# Mutating a nanobody against an F420-dependent oxidoreductase

The target is a PPOX class F420-dependent oxidoreductase from Actinomycetota, possibly one domain of the protein. Every structure and binding outcome here is computed, and none is measured.

Target sequence: MITDEKYARLTTYTRSGEAKTLPIWLADLGDGTCGFTTWSGSWKAKRLTNDPRVELQASDTRGHINEGSEPLTGTAIIAYDADFVRVRKAIQAKYGFEVTLIRLLVWLKTLFGGGGPSDCAIIITLQD

Starting nanobody: EVQLVESGGGLVQAGGSLRLSCVASGITVGSNSLAWYRQPPGNERDWVATIAKRYTQYADSVKGRFTVSRDNAKNTLYLQMNSLEPEDTATYYCWDFKNEIWGQGTLVTVSS

Predicted starting complex, target first:
């Protein structure tokens, strides 16, 4: 199961169809979907607003695909409020202390003009 | 082989309604996530609506006016389009997320 992997590479698409990839944390949500939290102002969130197509593939922390892994296709939604909290809790449960440390580092980066704190969730339904 | 065939497009007056159909073969409509996209003349293809196992979702521009649904017995995806506006003029395509395949499209023209 891709949700058993520590990292996954997410592919999203621009309006013109160009693929963009980045590594993500990914948690099982217990209802046949998986997801992660992100900032609604990020380019991945903006791309998914315009085109919900996604691919996921097991990867390392830099997004290099793991040998022997297969890409999985799916569709994504952007969720807020209660669904964001649900996904945040699933990520916290899977990654524990690493989530707290990474949130602190992201918070520090936002104080210096980079990105913003997570405020939404990407919930993915995989095909197959 | 997997095929998707759209139909139901045509000319309609602003404020009118149309129902588009996408008949699938080689897949089971009820098991796959499927979507409608549209390509306005001279523009990129835009996402319109998705139907997945546990949800439907709509682009902001069509919320409240369009409804996506499926009929598993007919292996068909539908898009009910109400309160049509000239800006809805486009070729409409269905998409299968699993096989990554497009239909051939059906043209919808909304006159003012």
């Amino acid at each position: 199961m891709i949700t058993d992997e520590k990292y996954a590479r997410l592919t999203t698409y621009t309006r013109s169809g160009e693929a963009k990839t980045l590594p993500i944390w990914l948690a099982d949500l217990g209802d046949g979907t998986c997801g992660f939290t992100t900032w609604s102002g990020s380019w991945k969130a903006k791309r998914l607003t315009n085109d919900p197509r996604v691919e996921l593939q097991a990867s390392d922390t830099r997004g290099h695909i793991n040998e022997g892994s297969e890409p999985l296709t799916g569709t994504a939604i952007i969720a807020y409020d209660a669904d964001f909290v649900r996904v945040r809790k699933a990520i916290q449960a899977k990654y524990g202390f690493e989530v707290t440390l990474i949130r602190l580092l992201v918070w520090l980066k936002t104080l210096f003009g980079g990105g913003g704190p997570s405020d939404c969730a990407i919930i993915i339904t995989l095909q197959d | 082989e997997v095929q998707l065939v759209e139909s139901g497009g045509g000319l309609v007056q602003a404020g009118g309604s149309l129902r588009l159909s996408c008949v699938a073969s080689g897949i089971t409509v009820g098991s796959n996530s499927l979507a409608w996209y549209r390509q306005p003349p001279g523009n990129e293809r835009d996402w319109v609506a998705t139907i997945a196992k546990r949800y439907t979702q709509y682009a902001d521009s069509v919320k409240g006016r369009f409804t996506v649904s499926r009929d598993n017995a007919k292996n068909t995806l539908y898009l009910q389009m109400n309160s049509l506006e000239p800006e809805d003029t486009a070729t409409y395509y269905c998409w299968d997320f699993k096989n990554e395949i497009w239909g051939q499209g059906t043209l919808v023209t909304v006159s003012s």

Residues are numbered sequentially along each chain, without an antibody numbering scheme. The nanobody starts out using both its framework and its CDR loops. In the framework, Y37 hydrogen-bonds to target D51, W47 lies against target N50 and P52, E44 touches target R15 and S16, and D46 forms a salt bridge with that R15. In CDR1, S33 hydrogen-bonds to target Q127. In CDR2, R54 bonds to the backbone of target D31, while Y55 and Q57 rest on target I77. CDR3 spreads from target P52 and R53, across the strand carrying T73 and T75, to the end of the target chain at Q127 and D128.

Each variant is compared with the template, the best design up to that point.

## CDR3 and the end of the target chain

The first mutation is K98R, at a CDR3 lysine that leans on target Q127 and D128. Predicted binding is essentially unchanged, and the starting design remains the template. The arginine keeps only the Q127 contact, so exchanging one long cation for another seems to offer little by itself.

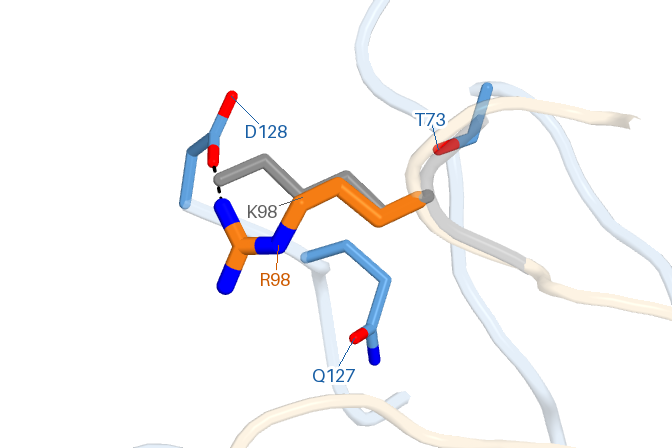
K98R near target T73, Q127 and D128, with the old side chain gray, the new one orange and target residues blue. Each close-up shows one of several predicted models, with close polar atoms joined by dashes; the text follows the consensus of the predictions, so the two can differ.

The next variant combines K98R with S31I in CDR1 and Q57N in CDR2. Binder S31 only grazes target Q127, Q57 rests on target I77, and K98 sits as before. This variant is predicted to bind more tightly and becomes the template. R98 now adds a salt bridge to target D128, while I31 and N57 make only glancing contact. The bridge may help, but K98R alone was neutral, so the gain presumably needs at least one of the other mutations.

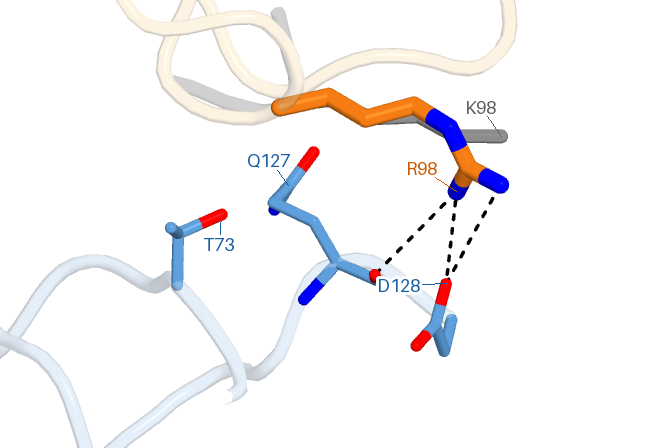
K98R beside target T73, Q127 and D128.

W95F, R98H and E100D all fall in CDR3. W95 lies against target R53, R98 engages target Q127 and D128, and E100 touches target T73 close to the like charge of target E55. The result is a far poorer predicted binder, with no reliable pose, and is dropped. All three side chains shrink, which could leave the loop short of its partners, though none can be blamed individually.

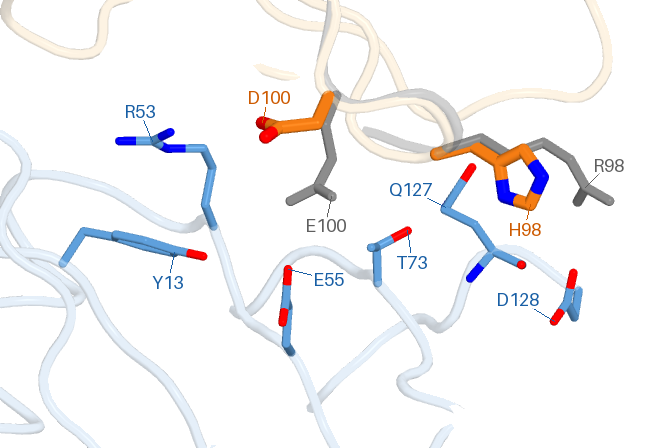
R98H and E100D overlaid on the template's pose, near target R53, E55, T73, Q127 and D128.

E100K, made alone, reverses the charge of the binder glutamate beside target E55 and T73. It is expected to help and joins the template. K100 keeps the T73 contact and forms a salt bridge with E55. Turning repulsion into attraction is the likely reason, and it fits the poor showing of the variant that kept an acid here.

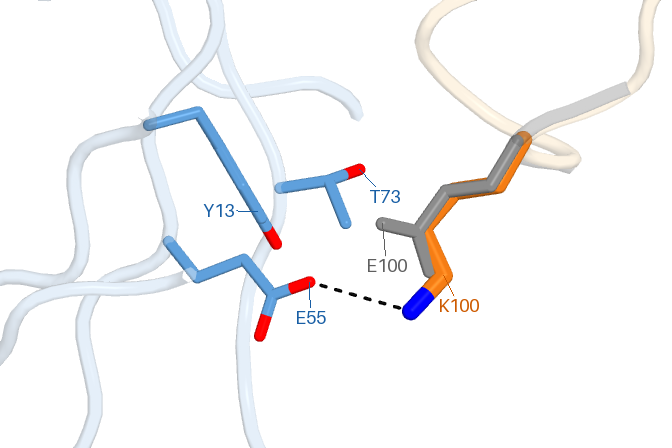
E100K with target Y13, E55 and T73.

Next come N57Q, F97L and R98L. Binder N57 skims target I77. F97 covers target R53, T75 and Q127 and makes a backbone hydrogen bond to target T73, while R98 touches Q127 and bonds to the backbone of target D128. The variant is predicted to bind much more weakly, cannot be placed with confidence, and is set aside. Since the starting design docks with Q57, the leucines are the likelier cause: one lacks the flat ring, and the other has no side-chain hydrogen-bond donor.

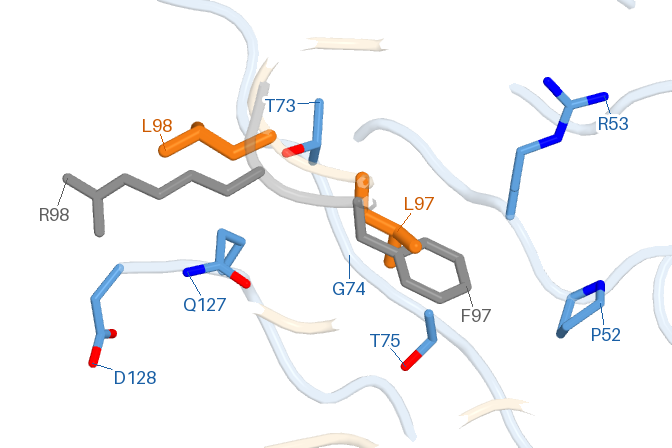
F97L and R98L among target P52, R53, T73, T75, Q127 and D128.

## CDR1 and the flanks of CDR3

N32S shortens a CDR1 asparagine that just brushes target Q127. The mutation is expected to hurt and is not kept. S32 has no lasting target contact, and neighboring S33 loses its backbone hydrogen bond to Q127. The asparagine may therefore help position the loop even when it touches little itself.

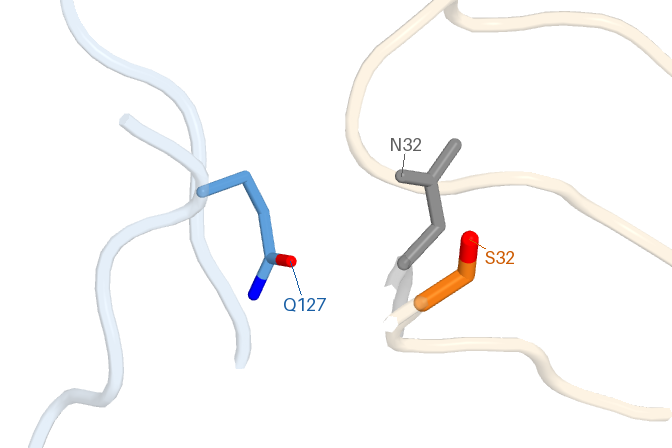
N32S next to target Q127.

The following variant carries T28D, W95D and N99H. Of the old binder residues, only W95 has a steady target contact, with R53. This is a better predicted binder, and all three mutations enter the template.

Neither new aspartate holds a contact, but H99 lies against target R53 and hydrogen-bonds to it. The wider interface also shifts. Binder N32 gains a bond to the backbone of target D128, binder R54 a salt bridge to target D31, and binder D96 a backbone bond to target Q127. S33 gives up one bond to Q127 while keeping its backbone bond, and F97 lets go of target T73 and Q127. Removing the bulky tryptophan may let the loops resettle as histidine takes over at R53, but the individual contributions cannot be separated.

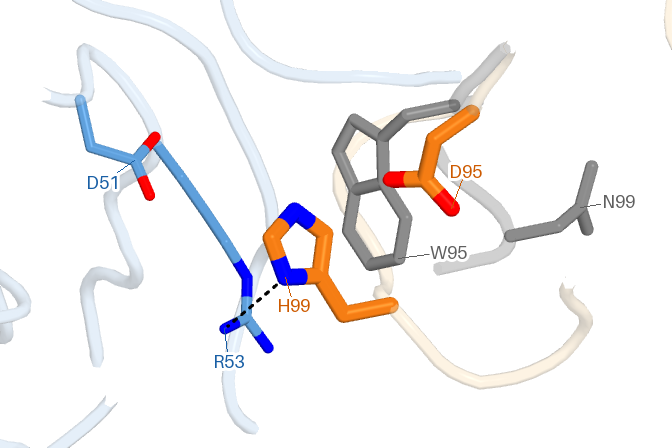
N99H and W95D near target D51 and R53, with the old binder overlaid on the new pose.

N32F, Y55F and R98N touch all three CDRs. Binder N32 bonds to the backbone of target D128, and Y55 rests on target I77. R98 now lies along target T73 and Q127, with a backbone hydrogen bond to target R53. Together the mutations are expected to hurt badly, leaving no dependable pose, and the template stands. Phenylalanine cannot make the amide's hydrogen bond and N98 has less reach, either of which could contribute.

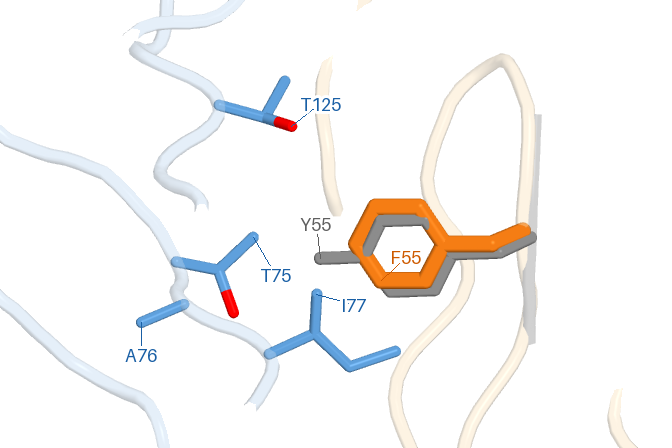
Y55F overlaid on the template's pose, by target T75, A76, I77 and T125.

## The contacts around target R53 and I77

F97G removes the binder side chain that covers target P52, R53 and T75, at a residue whose backbone also bonds to R53. Predicted binding is far weaker, with no credible pose, so F97 stays. This single change points to the ring as an anchor: it offers a broad surface to the proline, the arginine and the threonine methyl group. Glycine may also make CDR3 too flexible.

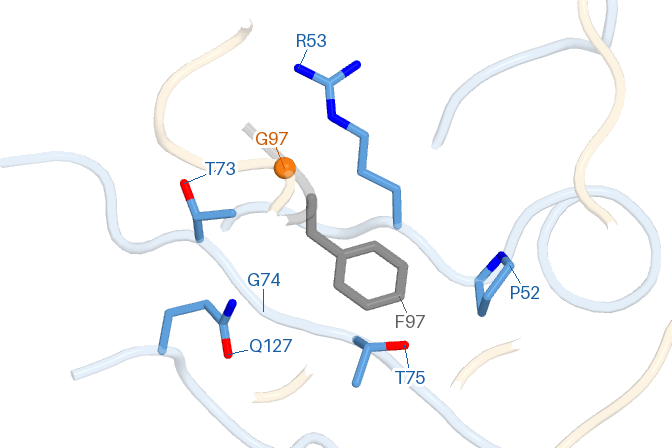
F97G overlaid on the template's pose, among target P52, R53, T73, T75 and Q127.

Y55E, F97S and H99Q replace three binder rings: Y55 on target I77, F97 on target P52, R53 and T75, and H99 on R53. This variant is a much poorer predicted binder, has no convincing placement, and is discarded. Losing the F97 ring could be enough, judging by F97G. A charged glutamate also seems an unsuitable partner for the nonpolar I77.

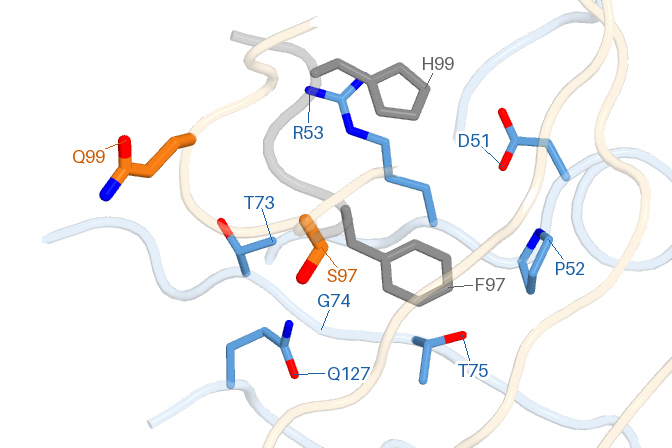
F97S and H99Q overlaid on the template's pose, near target P52, R53, T75 and Q127.

Another variant groups N32K, Y55F and R98K. The old binder residues contact the backbone of target D128, target I77, and target R53, T73 and Q127, respectively. It is predicted to bind far more weakly and is not adopted. No trustworthy pose emerges to explain why. Two of the swaps are chemically mild, yet the set removes an amide, a hydroxyl and a guanidinium group at once.

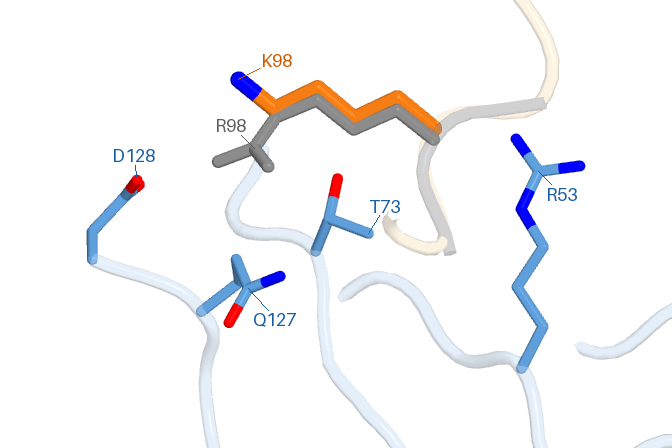
R98K with target R53, T73, Q127 and D128.

I31K, F97Y and R98K come next. Binder I31 grazes target D128, F97 covers target P52, R53 and T75, and R98 spans target R53, T73 and Q127. The combination is expected to hurt, so the template is unchanged.

K31 still only grazes D128. Y97 hydrogen-bonds to target T75 and T73 and reaches G74 and Q127, but leaves P52. K98 trades the arginine's contacts for a bond to the D128 backbone. Binder T50 meets T75 and binder D95 pairs with R53, while H99 no longer lies against R53. The new polar contacts apparently fail to repay the lost packing.

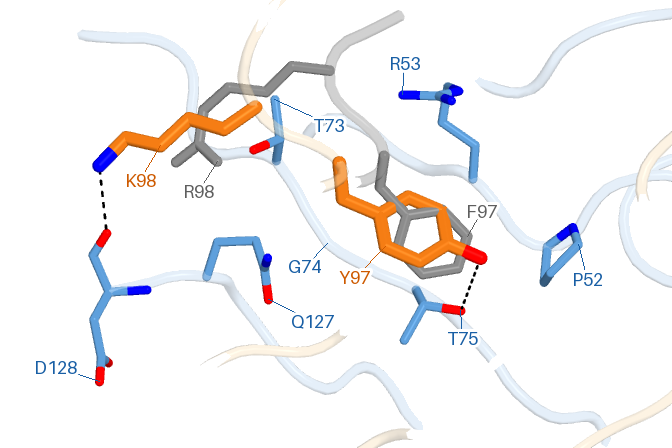
F97Y and R98K among target P52, R53, T73, G74, T75, Q127 and D128.

## CDR1 along target Q127 and D128

I31L, S33T and R54K are all conservative swaps. Binder I31 skims target D128, the backbone of S33 bonds to target Q127, and R54 forms a salt bridge with target D31. The variant is a far poorer predicted binder, lacks a reliable pose, and is left behind. The extra methyl of threonine might crowd the Q127 contact, or lysine might pair less well with the aspartate, but neither idea is tested alone.

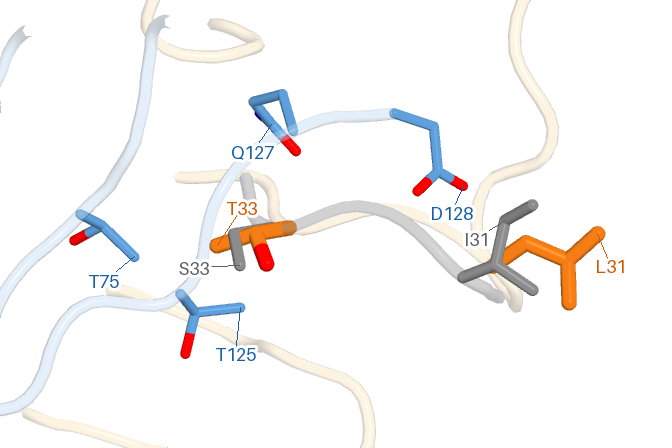
S33T and I31L near target T75, T125, Q127 and D128.

S33T is then combined with Y55W and R98D. Binder S33 holds target Q127 through its backbone, Y55 rests on target I77, and R98 contacts target R53, T73 and Q127. These mutations are expected to hurt severely and are not kept. The pose is too uncertain to read, although an aspartate near the acidic end of the target chain is a plausible liability, as is added bulk at the other two positions.

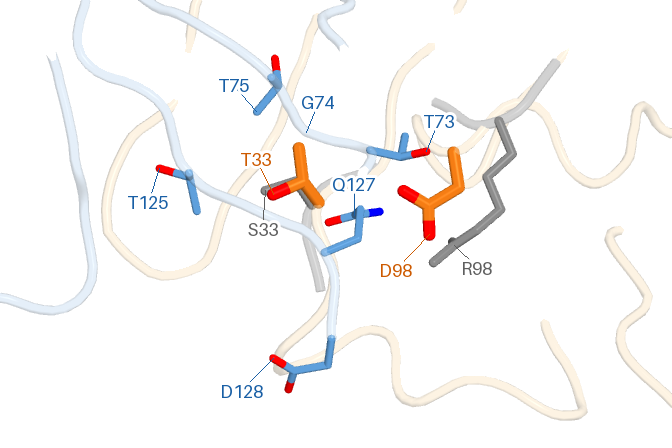
R98D and S33T overlaid on the template's pose, near target T73, T75, Q127 and D128.

N32Y, S33D and R98K alter the binder's two CDR1 hydrogen-bond partners for target D128 and Q127, along with the arginine on target R53, T73 and Q127. The variant is predicted to bind much more weakly, with no settled pose, and the template holds. A bulky ring and a new negative charge may both fit poorly beside D128.

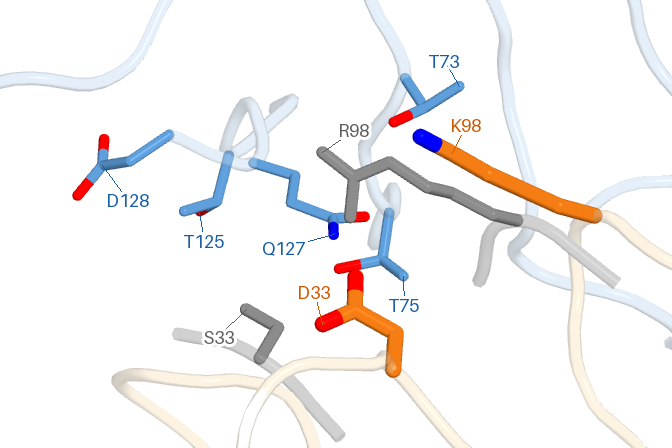
R98K and S33D by target T73, T75, T125, Q127 and D128.

N32G, made alone, removes the binder side chain at the position bonded to the backbone of target D128. The result is a much poorer predicted binder and is dropped. G32 only brushes target Q127. Binder R54 loses its salt bridge to target D31, and F97 leaves target P52 and moves its backbone bond from target R53 to T73. Binder D95 gains a salt bridge with R53. Such widespread changes suggest that N32 helps set the position of the whole interface.

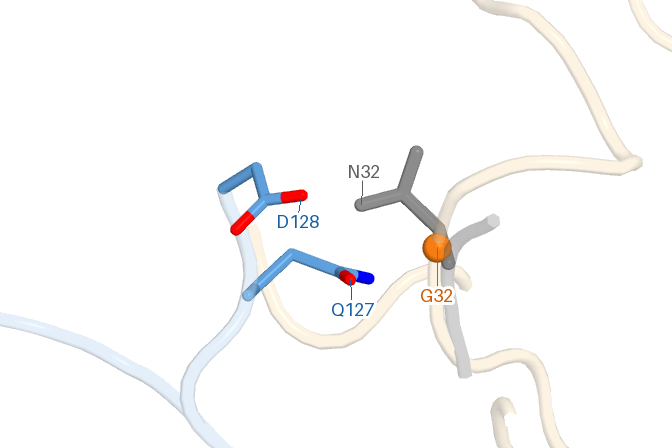
N32G beside target Q127 and D128.

N32K puts a long cation in place of that same asparagine and its bond to the D128 backbone. It is expected to hurt, so N32 is retained. K32 lies against target Q127 and forms a salt bridge with D128, but binder F97 and R98 both lose their backbone bonds to target R53. The charge pairing seems to come at the cost of CDR3's fit. As with serine and glycine, replacing the asparagine disturbs contacts elsewhere.

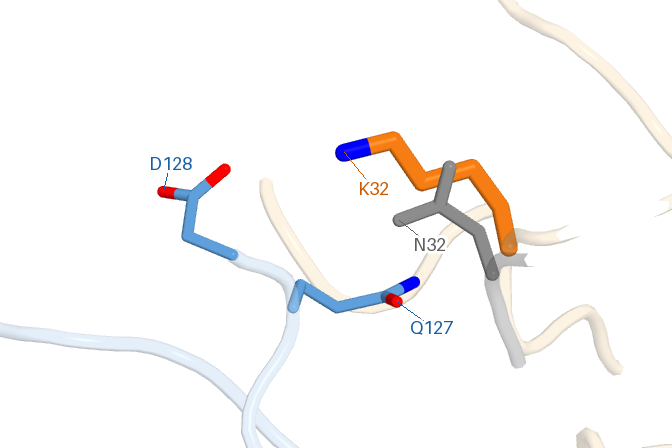
N32K beside target Q127 and D128.

## The resulting design

The best design overall carries T28D, S31I, Q57N, W95D, K98R, N99H and E100K. It is predicted to bind far more tightly than the starting nanobody, with a confidently modelled interface.

Final nanobody: EVQLVESGGGLVQAGGSLRLSCVASGIDVGINSLAWYRQPPGNERDWVATIAKRYTNYADSVKGRFTVSRDNAKNTLYLQMNSLEPEDTATYYCDDFRHKIWGQGTLVTVSS

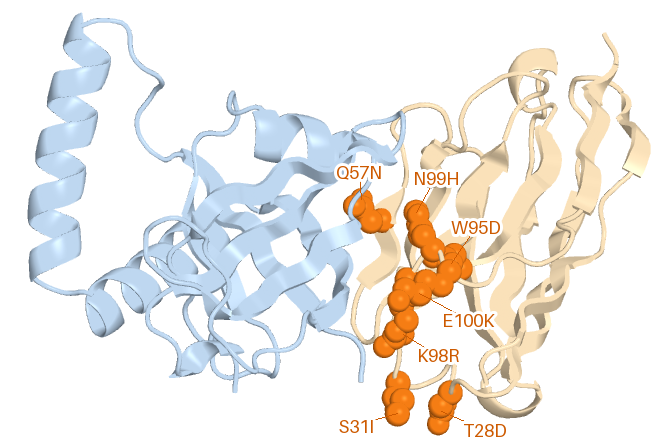
The whole final complex, with the target pale blue, the binder pale orange and the side chains that differ from the start as orange spheres.

## What this target wants

The predictions favor a CDR3 built around target R53. Binder F97 supplies a nonpolar ring over target P52, R53 and T75, and the backbones of F97 and R98 bond to R53. H99 adds a ring that can hydrogen-bond to R53, and R98 reaches target T73 and Q127, although the benefit of neither is isolated. At binder position 100, lysine is favored over glutamate, probably because target E55 is nearby, though that salt bridge is not among the final model's contacts.

At the end of the target chain, the models favor an asparagine at binder position 32, bonded to the D128 backbone, with the backbones of S33 and D96 holding Q127. In CDR2, they retain aromatic Y55 on target I77 and cationic R54 against target D31, both changed only in combinations. The framework contacts of Y37, E44, D46 and W47 with target R15, S16 and N50 to P52 persist, but no mutation tests them.

The predictions argue against removing the F97 ring, shrinking or lengthening N32, and leaving an acid beside target E55. They also caution against accepting a new salt bridge or hydrogen bond that costs the packing and backbone bonds around target R53.